# Three Helices on a Polyketide Cyclase-Like Protein: A Design Walkthrough

Our target was a polyketide cyclase / dehydrase and lipid transport protein from Actinomycetota, possibly one domain of a longer chain. The binder was an 81-residue minibinder. Every structure and every binding effect here, however plausible, was computed and not measured.

Target sequence: MDRFTEQRRADAPIEDCWDVLVSPDDAPRWAPFVSRASASGDPGVSRRLTVTGSLLGMTMDVEQTVDVWDAPTAYGWRMASPFPVRLRVELVEVDPATTDVEATLEVALDRLPVGRRIAGATIRRQIARSADNLVALVEGRTP

Starting binder sequence: DDDEEEEEEEEEVIRELEKMMKAFKKLAKTGDEETVEFLIWFLIMILQDPLQIIDDPEDRKKLKALLAEAKKKWREFQKKN

A model of the two together, with the target as the first chain:
């Protein structure tokens, strides 16, 4: 599994960051190529997420399972099929109006026969964009 | 000459993407349907990314041809389902 980590500081309370992070309705607003996301089951570990990836009009649905839920400090999910991916996000309160965000994405790029480096560069750019978008979104929701 | 170094890097990227396309075609013959669908989608995401930064007309033409081929594979795959 290749690992990609991004760190940001958001000018927003930890609870505001958490609420956006765990809301499927907000995922399309910050996660690239996500057009829809929905959840089944209660908030928490084992919650199922159905996510529609959209790229140039091509759509693909994937299923993710929440495997980390320690509100408001840690959230994560994994996708085992069709391809192994795992996300973990940690939130640390710096003060009541400021939160540190650390996002770690793991992708099984070692299963590719070739092009692992180029795929990794693309994934790194996408997680960086996602982190920037998430921070902008939570800061826009905070007065 | 930064332009010449950039062009060499672009050519290496294009060659690597061509290798990925060939490997992908092999996997599409033997992989399970869900994995193949994801790999096609993922390949298209990877191919689309360099279009944002590649300026050389010949390299862009090659990249667009690869992208068109991958999109064709996507359409063929979707017709099965």
């Amino acid at each position: 599994m290749d690992r990609f980590t991004e760190q940001r500081r958001a000018d927003a309370p930890i609870e505001d960051c958490w609420d956006v992070l765990v809301s499927p309705d907000d995922a399309p607003r910050w996660a690239p190529f996500v057009s829809r996301a929905s959840a089944s089951g209660d908030p928490g570990v084992s919650r199922r997420l159905t996510v529609t990836g959209s790229l140039l009009g091509m759509t693909m649905d994937v299923e993710q399972t929440v495997d980390v839920w320690d509100a408001p400090t840690a959230y994560g999910w994994r996708m085992a099929s069709p391809f192994p991916v795992r996300l973990r996000v940690e939130l640390v309160e710096v003060d009541p109006a400021t939160t540190d965000v650390e996002a770690t994405l793991e992708v099984a790029l070692d299963r590719l026969p070739v092009g692992r480096r180029i795929a990794g560069a693309t994934i790194r750019r996408q997680i960086a964009r996602s982190a920037d978008n998430l921070v902008a979104l939570v800061e826009g929701r905070t007065p | 000459d930064d332009d010449e170094e950039e062009e060499e890097e672009e050519e290496e990227v294009i060659r690597e993407l061509e290798k990925m396309m060939k490997a992908f075609k092999k996997l599409a013959k033997t992989g399970d349907e869900e994995t193949v669908e994801f790999l096609i989608w993922f390949l298209i995401m990877i191919l689309q990314d360099p279009l944002q930064i590649i300026d050389d007309p010949e390299d862009r033409k090659k990249l667009k041809a690869l992208l068109a081929e991958a999109k064709k594979k996507w359409r063929e795959f979707q017709k099965k389902n």

Let's begin with how the starting design sat in its modelled pose. It used three helices. On helix 1, V13, E16, L17, M20 and A23 ran along the target's P113, V114, G115 and I118, and E16 hydrogen-bonded to the backbone of G115. Helix 2 carried most of the interface. Its W41 lay among the target's F33, G53, S54, L55 and M60 and hydrogen-bonded to the backbone of M58. Its F38 met M60, P82 and F83, while F42 sat against L109, L112, A119 and I123. Near the end of that helix, D49 formed a salt bridge with the target's R125. Helix 3 added K71 and W74 at L56 and M58.

Each round changed the running best, and a change was carried forward only if the result ranked better.

## Round 1: F38Y

Let's talk about F38Y, on helix 2. It was predicted to hurt binding to the target, and by a wide margin. F38 had rested against the target's M60, P82 and F83, all nonpolar. With tyrosine there, the model no longer gave a trustworthy pose, so the new contacts can't be read. The likely problem was the added hydroxyl, a polar group brought into an oily setting. The starting design remained the running best.

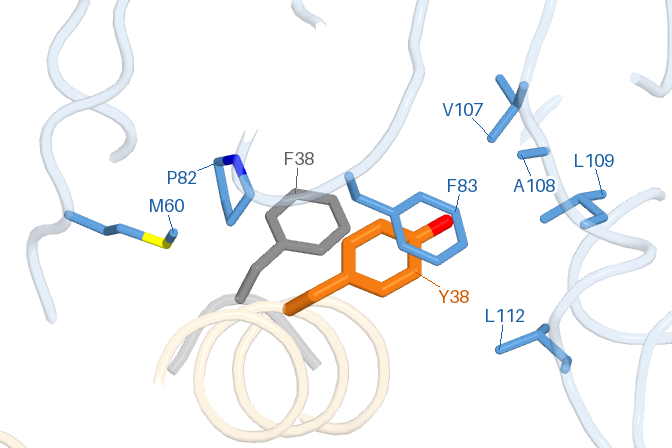
F38Y laid onto the earlier design's pose, with the old side chain in gray, the new one in orange and target residues including M60, P82, F83 and L112 in blue. These views use one predicted model apiece and draw its polar contacts as dashes; a bond that most other predictions lack is treated as absent in the text.

## Round 2: M20W

The interface with the target after M20W was modelled as far less stable. M20, on helix 1, had touched the target's V114 and G115. Tryptophan is also largely nonpolar, but it is much bulkier, and the complex lost its reliable placement. My inference is that this part of the interface had no room for the larger side chain. M20 stayed.

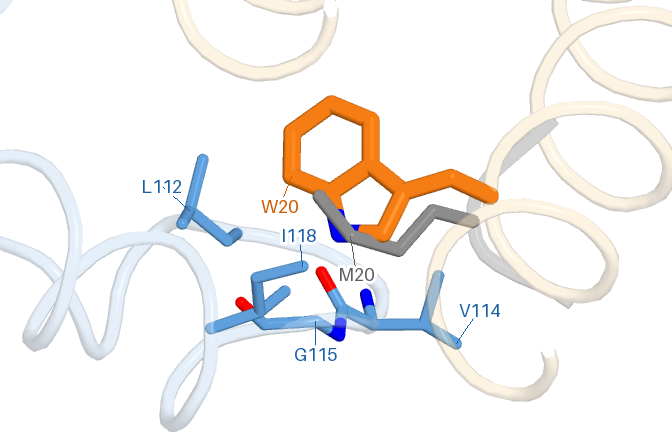
M20W on helix 1, with the target's L112, V114, G115 and I118.

## Round 3: V13I

Consider V13I, near the start of the interface on helix 1. Relative to the running best, the predicted affinity of this binder for the target was neither raised nor lowered. Valine had packed against the target's I118, and isoleucine did the same. The swap added one carbon to an already nonpolar side chain, which probably explains why so little changed. With no gain to bank, V13 stayed.

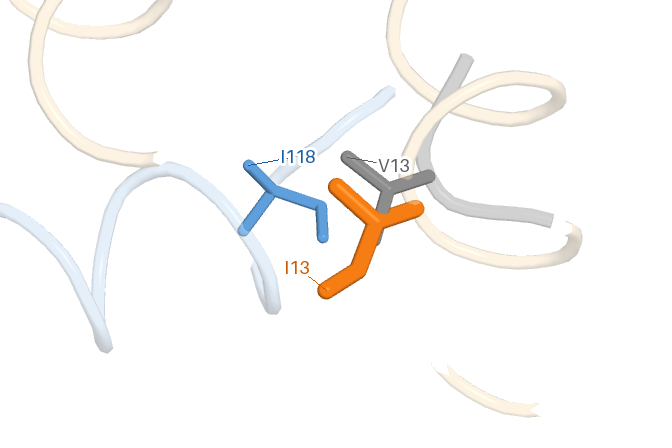
V13I on helix 1, with the target's I118.

## Round 4: E34D, L39Y and I46P

Under E34D, L39Y and I46P together, binding to the target was predicted to be much worse. All three positions are on helix 2. E34 had hydrogen-bonded to the target's S81 and touched P82, L39 had packed against F83, and I46 against A119. None of the replacements could be placed with confidence. Proline is a known helix breaker, so I46P is a natural suspect, but the three mutations were never separated. None was kept.

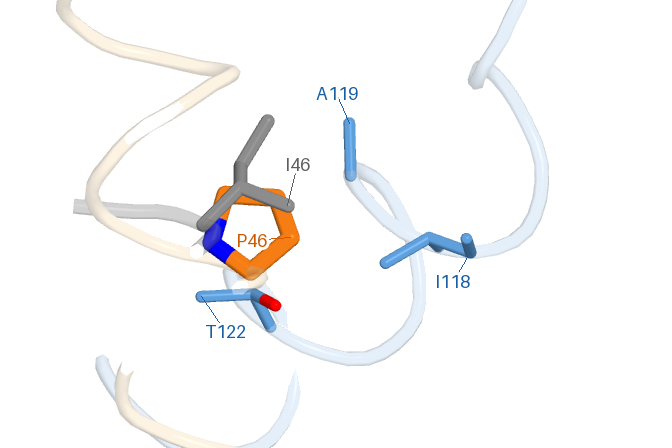
I46P on helix 2, with the target's I118, A119 and T122.

## Round 5: E34M and F42K

Effect on affinity, E34M with F42K: strongly detrimental, by prediction. E34M removed the acid that had bonded to the target's S81. F42K replaced an aromatic ring that had been surrounded by L109, L112, A119 and I123. The pose became unreliable again. A lysine charge is a poor match for those nonpolar neighbours, which may account for much of the loss, though E34M could have contributed. The running best was unchanged.

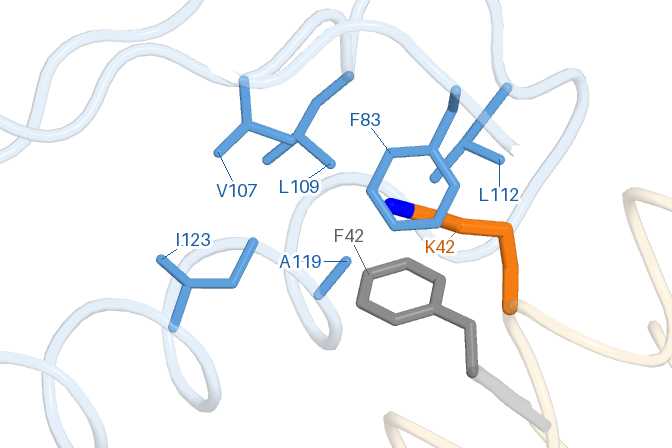
F42K on helix 2, with target residues including L109, L112, A119 and I123.

## Round 6: E16H and W41E

Let's talk about E16H and W41E. Together they were predicted to hurt binding to the target badly. E16 had held the backbone of G115 and packed on G115 and I118. W41 had covered F33, G53, S54, L55 and M60, with its hydrogen bond to the backbone of M58. After the change, no dependable pose remained. W41E put a negative charge where a large aromatic had met several nonpolar residues, a plausible cause, but E16H came along with it and the blame can't be divided. Both were dropped.

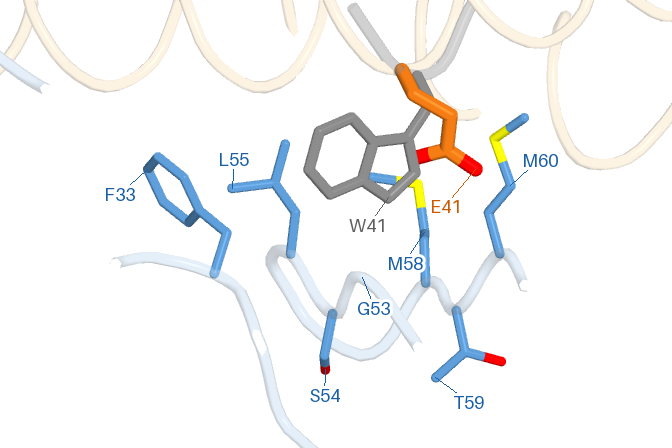
W41E laid onto the earlier design's pose, with target residues including F33, L55, M58 and M60.

## Round 7: E16H, K19M and E37D

The interface with the target after E16H, K19M and E37D was modelled as far less stable. E16 was the binder's link to the backbone of G115, K19 only grazed V114, and E37 lay against M60. The model could not settle on a pose. E16H may have mattered most, since it removed an acid that was making a hydrogen bond. That is only a guess, because this mutation had again arrived in company. The starting design was still the one to beat.

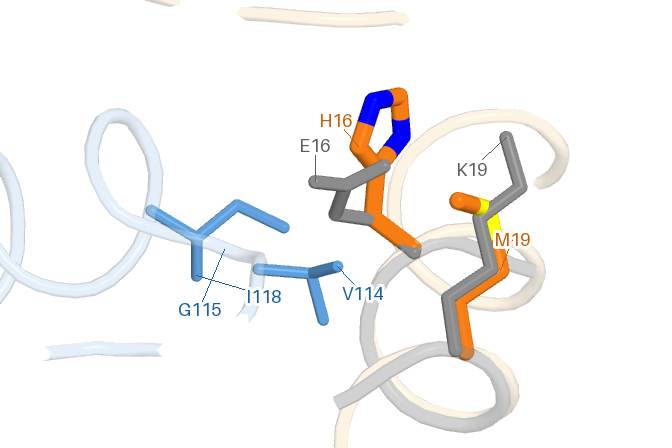
E16H and K19M on helix 1, with the target's V114, G115 and I118.

## Round 8: I40V

Consider I40V, on helix 2. Relative to the running best, the affinity of this binder for the target was predicted to be raised. Yet residue 40 had no steady contact with the target before or after. The only recorded change at the interface was a loss, as D49 no longer packed on T122. The contacts therefore don't explain the gain. I40V was carried forward into every later round.

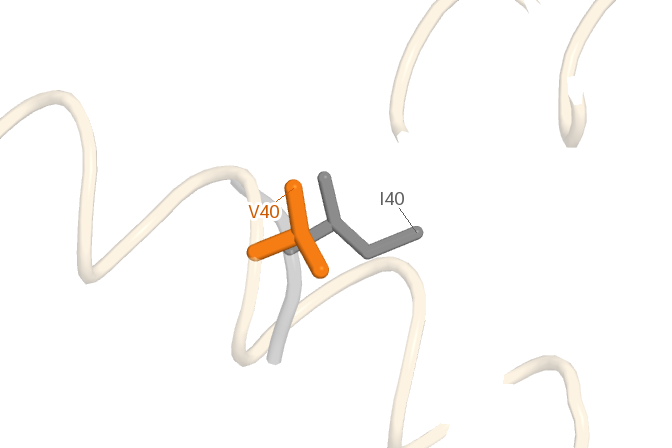
I40V on helix 2, where no target residue is close enough to be drawn.

## Round 9: W74K

Under W74K, binding to the target was predicted to be much worse. W74, on helix 3, now packed on the target's M58, T59 and M60. Lysine left the model without a convincing pose. Here a single mutation carried the whole effect. The likely reason is that a charged, flexible chain could not replace an aromatic surface against two methionines. W74 stayed.

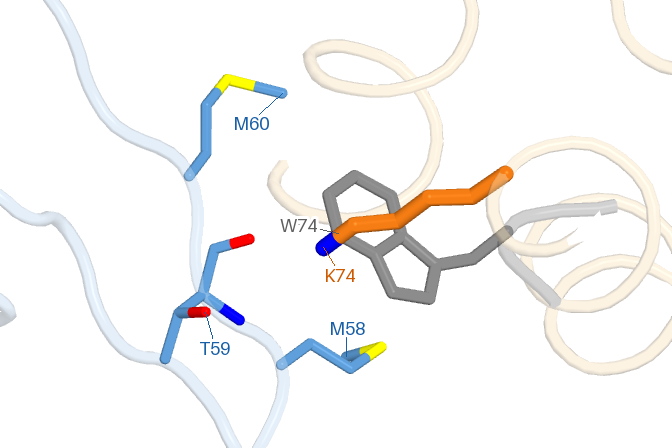
W74K laid onto the earlier design's pose, with the target's M58, T59 and M60.

## Round 10: E37M, W41F and W74F

Effect on affinity, E37M with W41F and W74F: strongly detrimental, by prediction. This time the pose could be read. M37 had no steady contact, where E37 had touched M60. F41 shifted to M60, P82 and F83, giving up F33, G53, S54, L55 and the bond to the backbone of M58. F74 kept M58 and M60. T35 also lost its hydrogen bond to the backbone of P82. The smaller ring at 41 probably left part of its old site uncovered, but three mutations were in play. None was adopted.

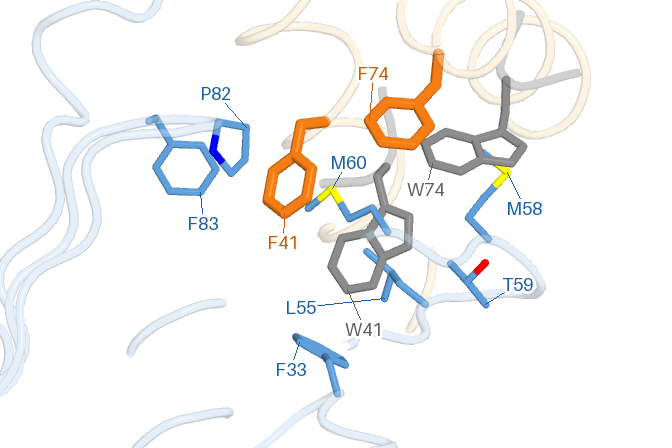
W41F and W74F, with target residues including F33, L55, M58, M60, P82 and F83.

## Round 11: W41F and W74F

Let's talk about W41F and W74F without E37M. The pair was predicted to hurt binding to the target, though less severely than the trio had. F41 now stayed on G53, S54, L55, T59 and M60, and F74 stayed on M58. D49 regained T122, and Q78 hydrogen-bonded to the backbone of T59. Still, phenylalanine has no ring nitrogen, so the tryptophan's bond to the backbone of M58 was gone, which may be part of the cost. Comparing the two rounds, E37M seems to have added harm in that setting. Both tryptophans stayed.

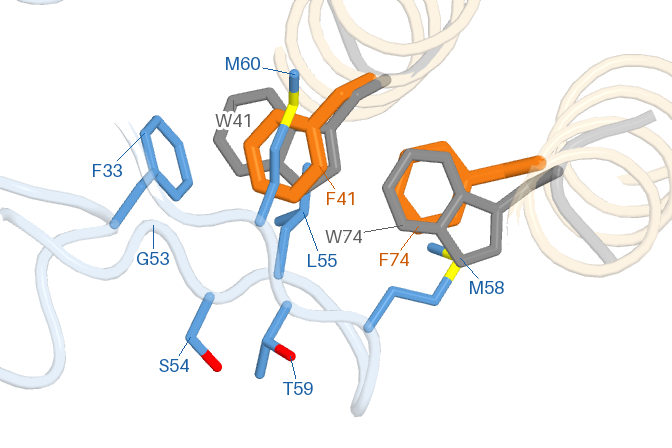
W41F and W74F, with target residues including F33, G53, L55, M58, T59 and M60.

## Round 12: W41F

The interface with the target after W41F alone was modelled as far less stable. F41 kept G53, S54, L55 and M60 but lost F33 and the bond to the backbone of M58. F42 gained L112, while T35 lost its bond to the backbone of P82. Those lost polar contacts may have contributed. What they don't show is why the single change ranked below the pair with W74F; it suggests that positions 41 and 74 depend on each other. W41 stayed.

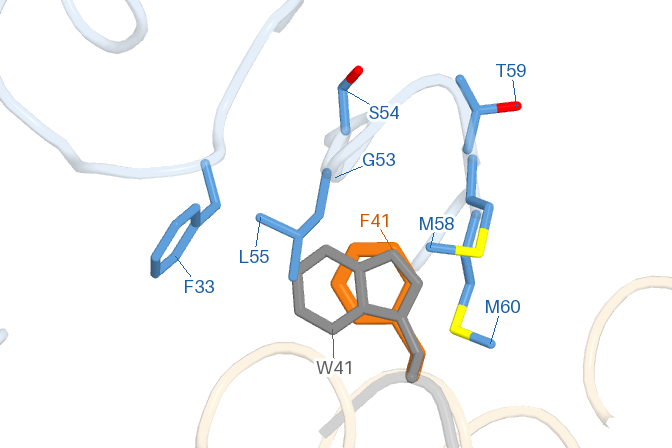
W41F on helix 2, with target residues including F33, G53, S54, L55, M58 and M60.

## Round 13: I46V and I53Q

Consider I46V and I53Q, both on helix 2. Relative to the running best, the affinity of this binder for the target was predicted to be raised. V46 kept T122 and exchanged A119 for I118. Residue 53 had no steady contact either way, and L39 gained L112. Valine is slightly smaller but still nonpolar, so it plausibly suited this spot. The contacts can't tell us how much each mutation gave. Both were carried forward, alongside I40V.

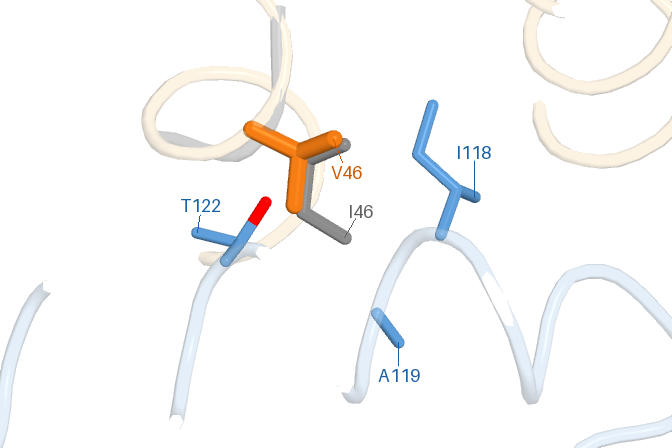
I46V on helix 2, with the target's I118, A119 and T122.

## Round 14: W41F, M45I and W74F

Under W41F, M45I and W74F, binding to the target was predicted to be better. F41 packed on G53, S54, M58 and M60, F74 on M58 and M60, and I45 on F33 and L55, where M45 had reached only F33. F38 also picked up V62 and M79, and L67 picked up L56. There were losses too: V13 let go of I118, and E34 lost its bond to S81. The extra nonpolar contact probably helped. M45I was new to this combination, but the background had also changed since the earlier tests, so it can't take sole credit. All three were carried forward.

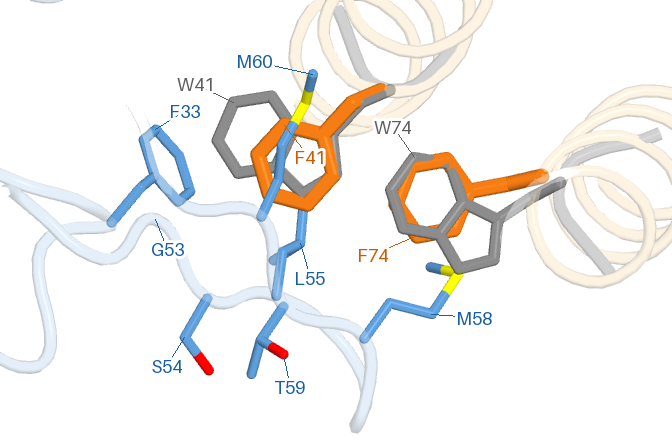
W41F and W74F, with target residues including F33, G53, L55, M58, T59 and M60.

## Round 15: E12K and E37M

Effect on affinity, E12K with E37M: none expected. E12 had only brushed the target's R117, and K12 made no steady contact. M37 packed on M60, just as E37 had. Q78 gained a hydrogen bond to the backbone of T59, with no visible benefit in the ranking. The simplest reading is that little of the interface was at stake. Neither mutation was kept.

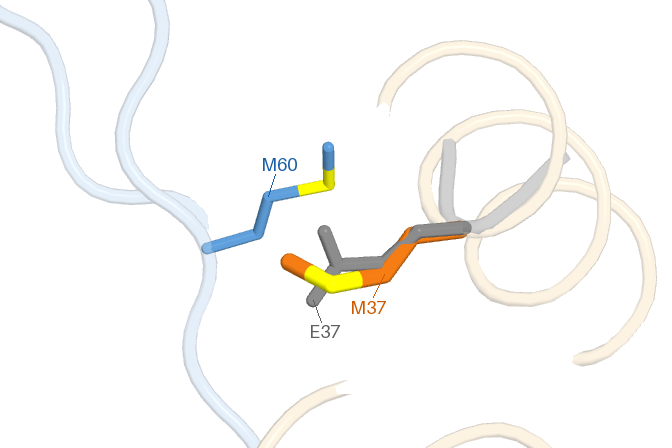
E37M on helix 2, with the target's M60.

## Round 16: I44L and V46G

Let's talk about I44L and V46G. Together they were predicted to hurt binding to the target severely. L44 held the same L55 and M58 as before. G46, with no side chain to offer, was left with only a faint touch on T122. Elsewhere, E16 lost G115 altogether and F38 lost V62. The missing side chain at 46 is the likelier culprit, though I44L was not tested alone. Both were rejected.

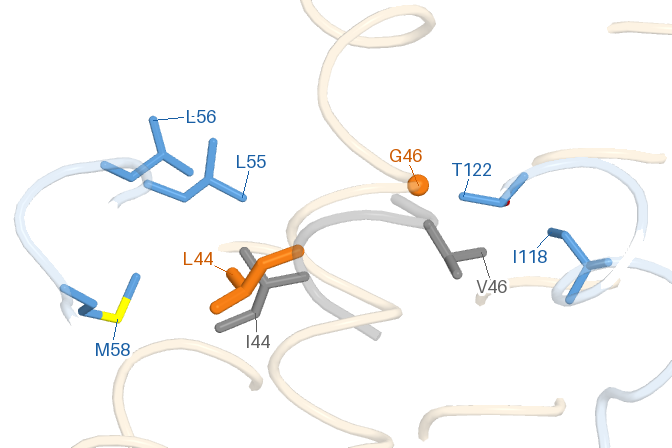
I44L and V46G on helix 2, with the target's L55, L56, M58, I118 and T122.

## The overall best

That was the last round. The overall best was the design from Round 14, carrying I40V, W41F, M45I, I46V, I53Q and W74F. It was predicted to bind far better than the start.

Final binder sequence: DDDEEEEEEEEEVIRELEKMMKAFKKLAKTGDEETVEFLVFFLIIVLQDPLQQIDDPEDRKKLKALLAEAKKKFREFQKKN

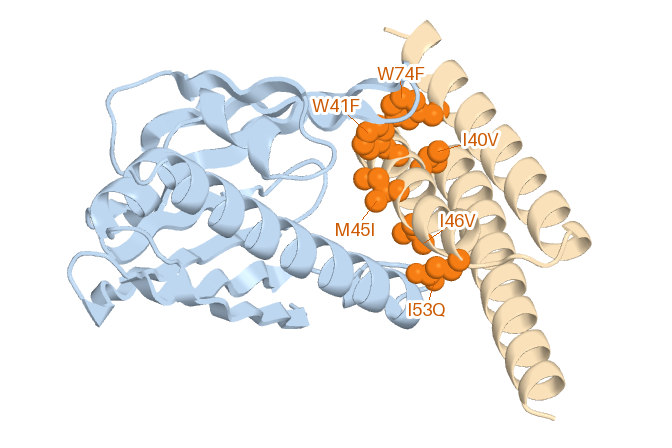
The whole final complex, with the target in pale blue, the binder in pale orange and the side chains that differ from the start as orange spheres.

## What this target wants from a binder

The predictions favored a nonpolar helix 2 with aromatics at chosen points. Position 38 wanted phenylalanine, against the target's M60, P82 and F83; even one added hydroxyl was costly. Position 42 also appeared to want an aromatic, since lysine failed there, albeit alongside E34M.

Positions 41 and 74 are best designed together, against G53, S54, M58 and M60. Phenylalanine at both was favored only with I45 and the later background, while W41F alone was strongly disfavored. Lysine at 74 is one to avoid.

Position 46 favored a modest nonpolar side chain such as valine. Proline and glycine there both came with large predicted losses, though never alone. On helix 1, M20 should not grow to tryptophan, whereas position 13 tolerated valine or isoleucine. E16 is worth keeping for the backbone of G115, since both sets containing E16H failed, and D49 is worth keeping for its salt bridge with R125, although no round tested it.

Finally, I40V is a reminder that a residue without steady target contact can still shift the prediction, for reasons the contacts don't reveal.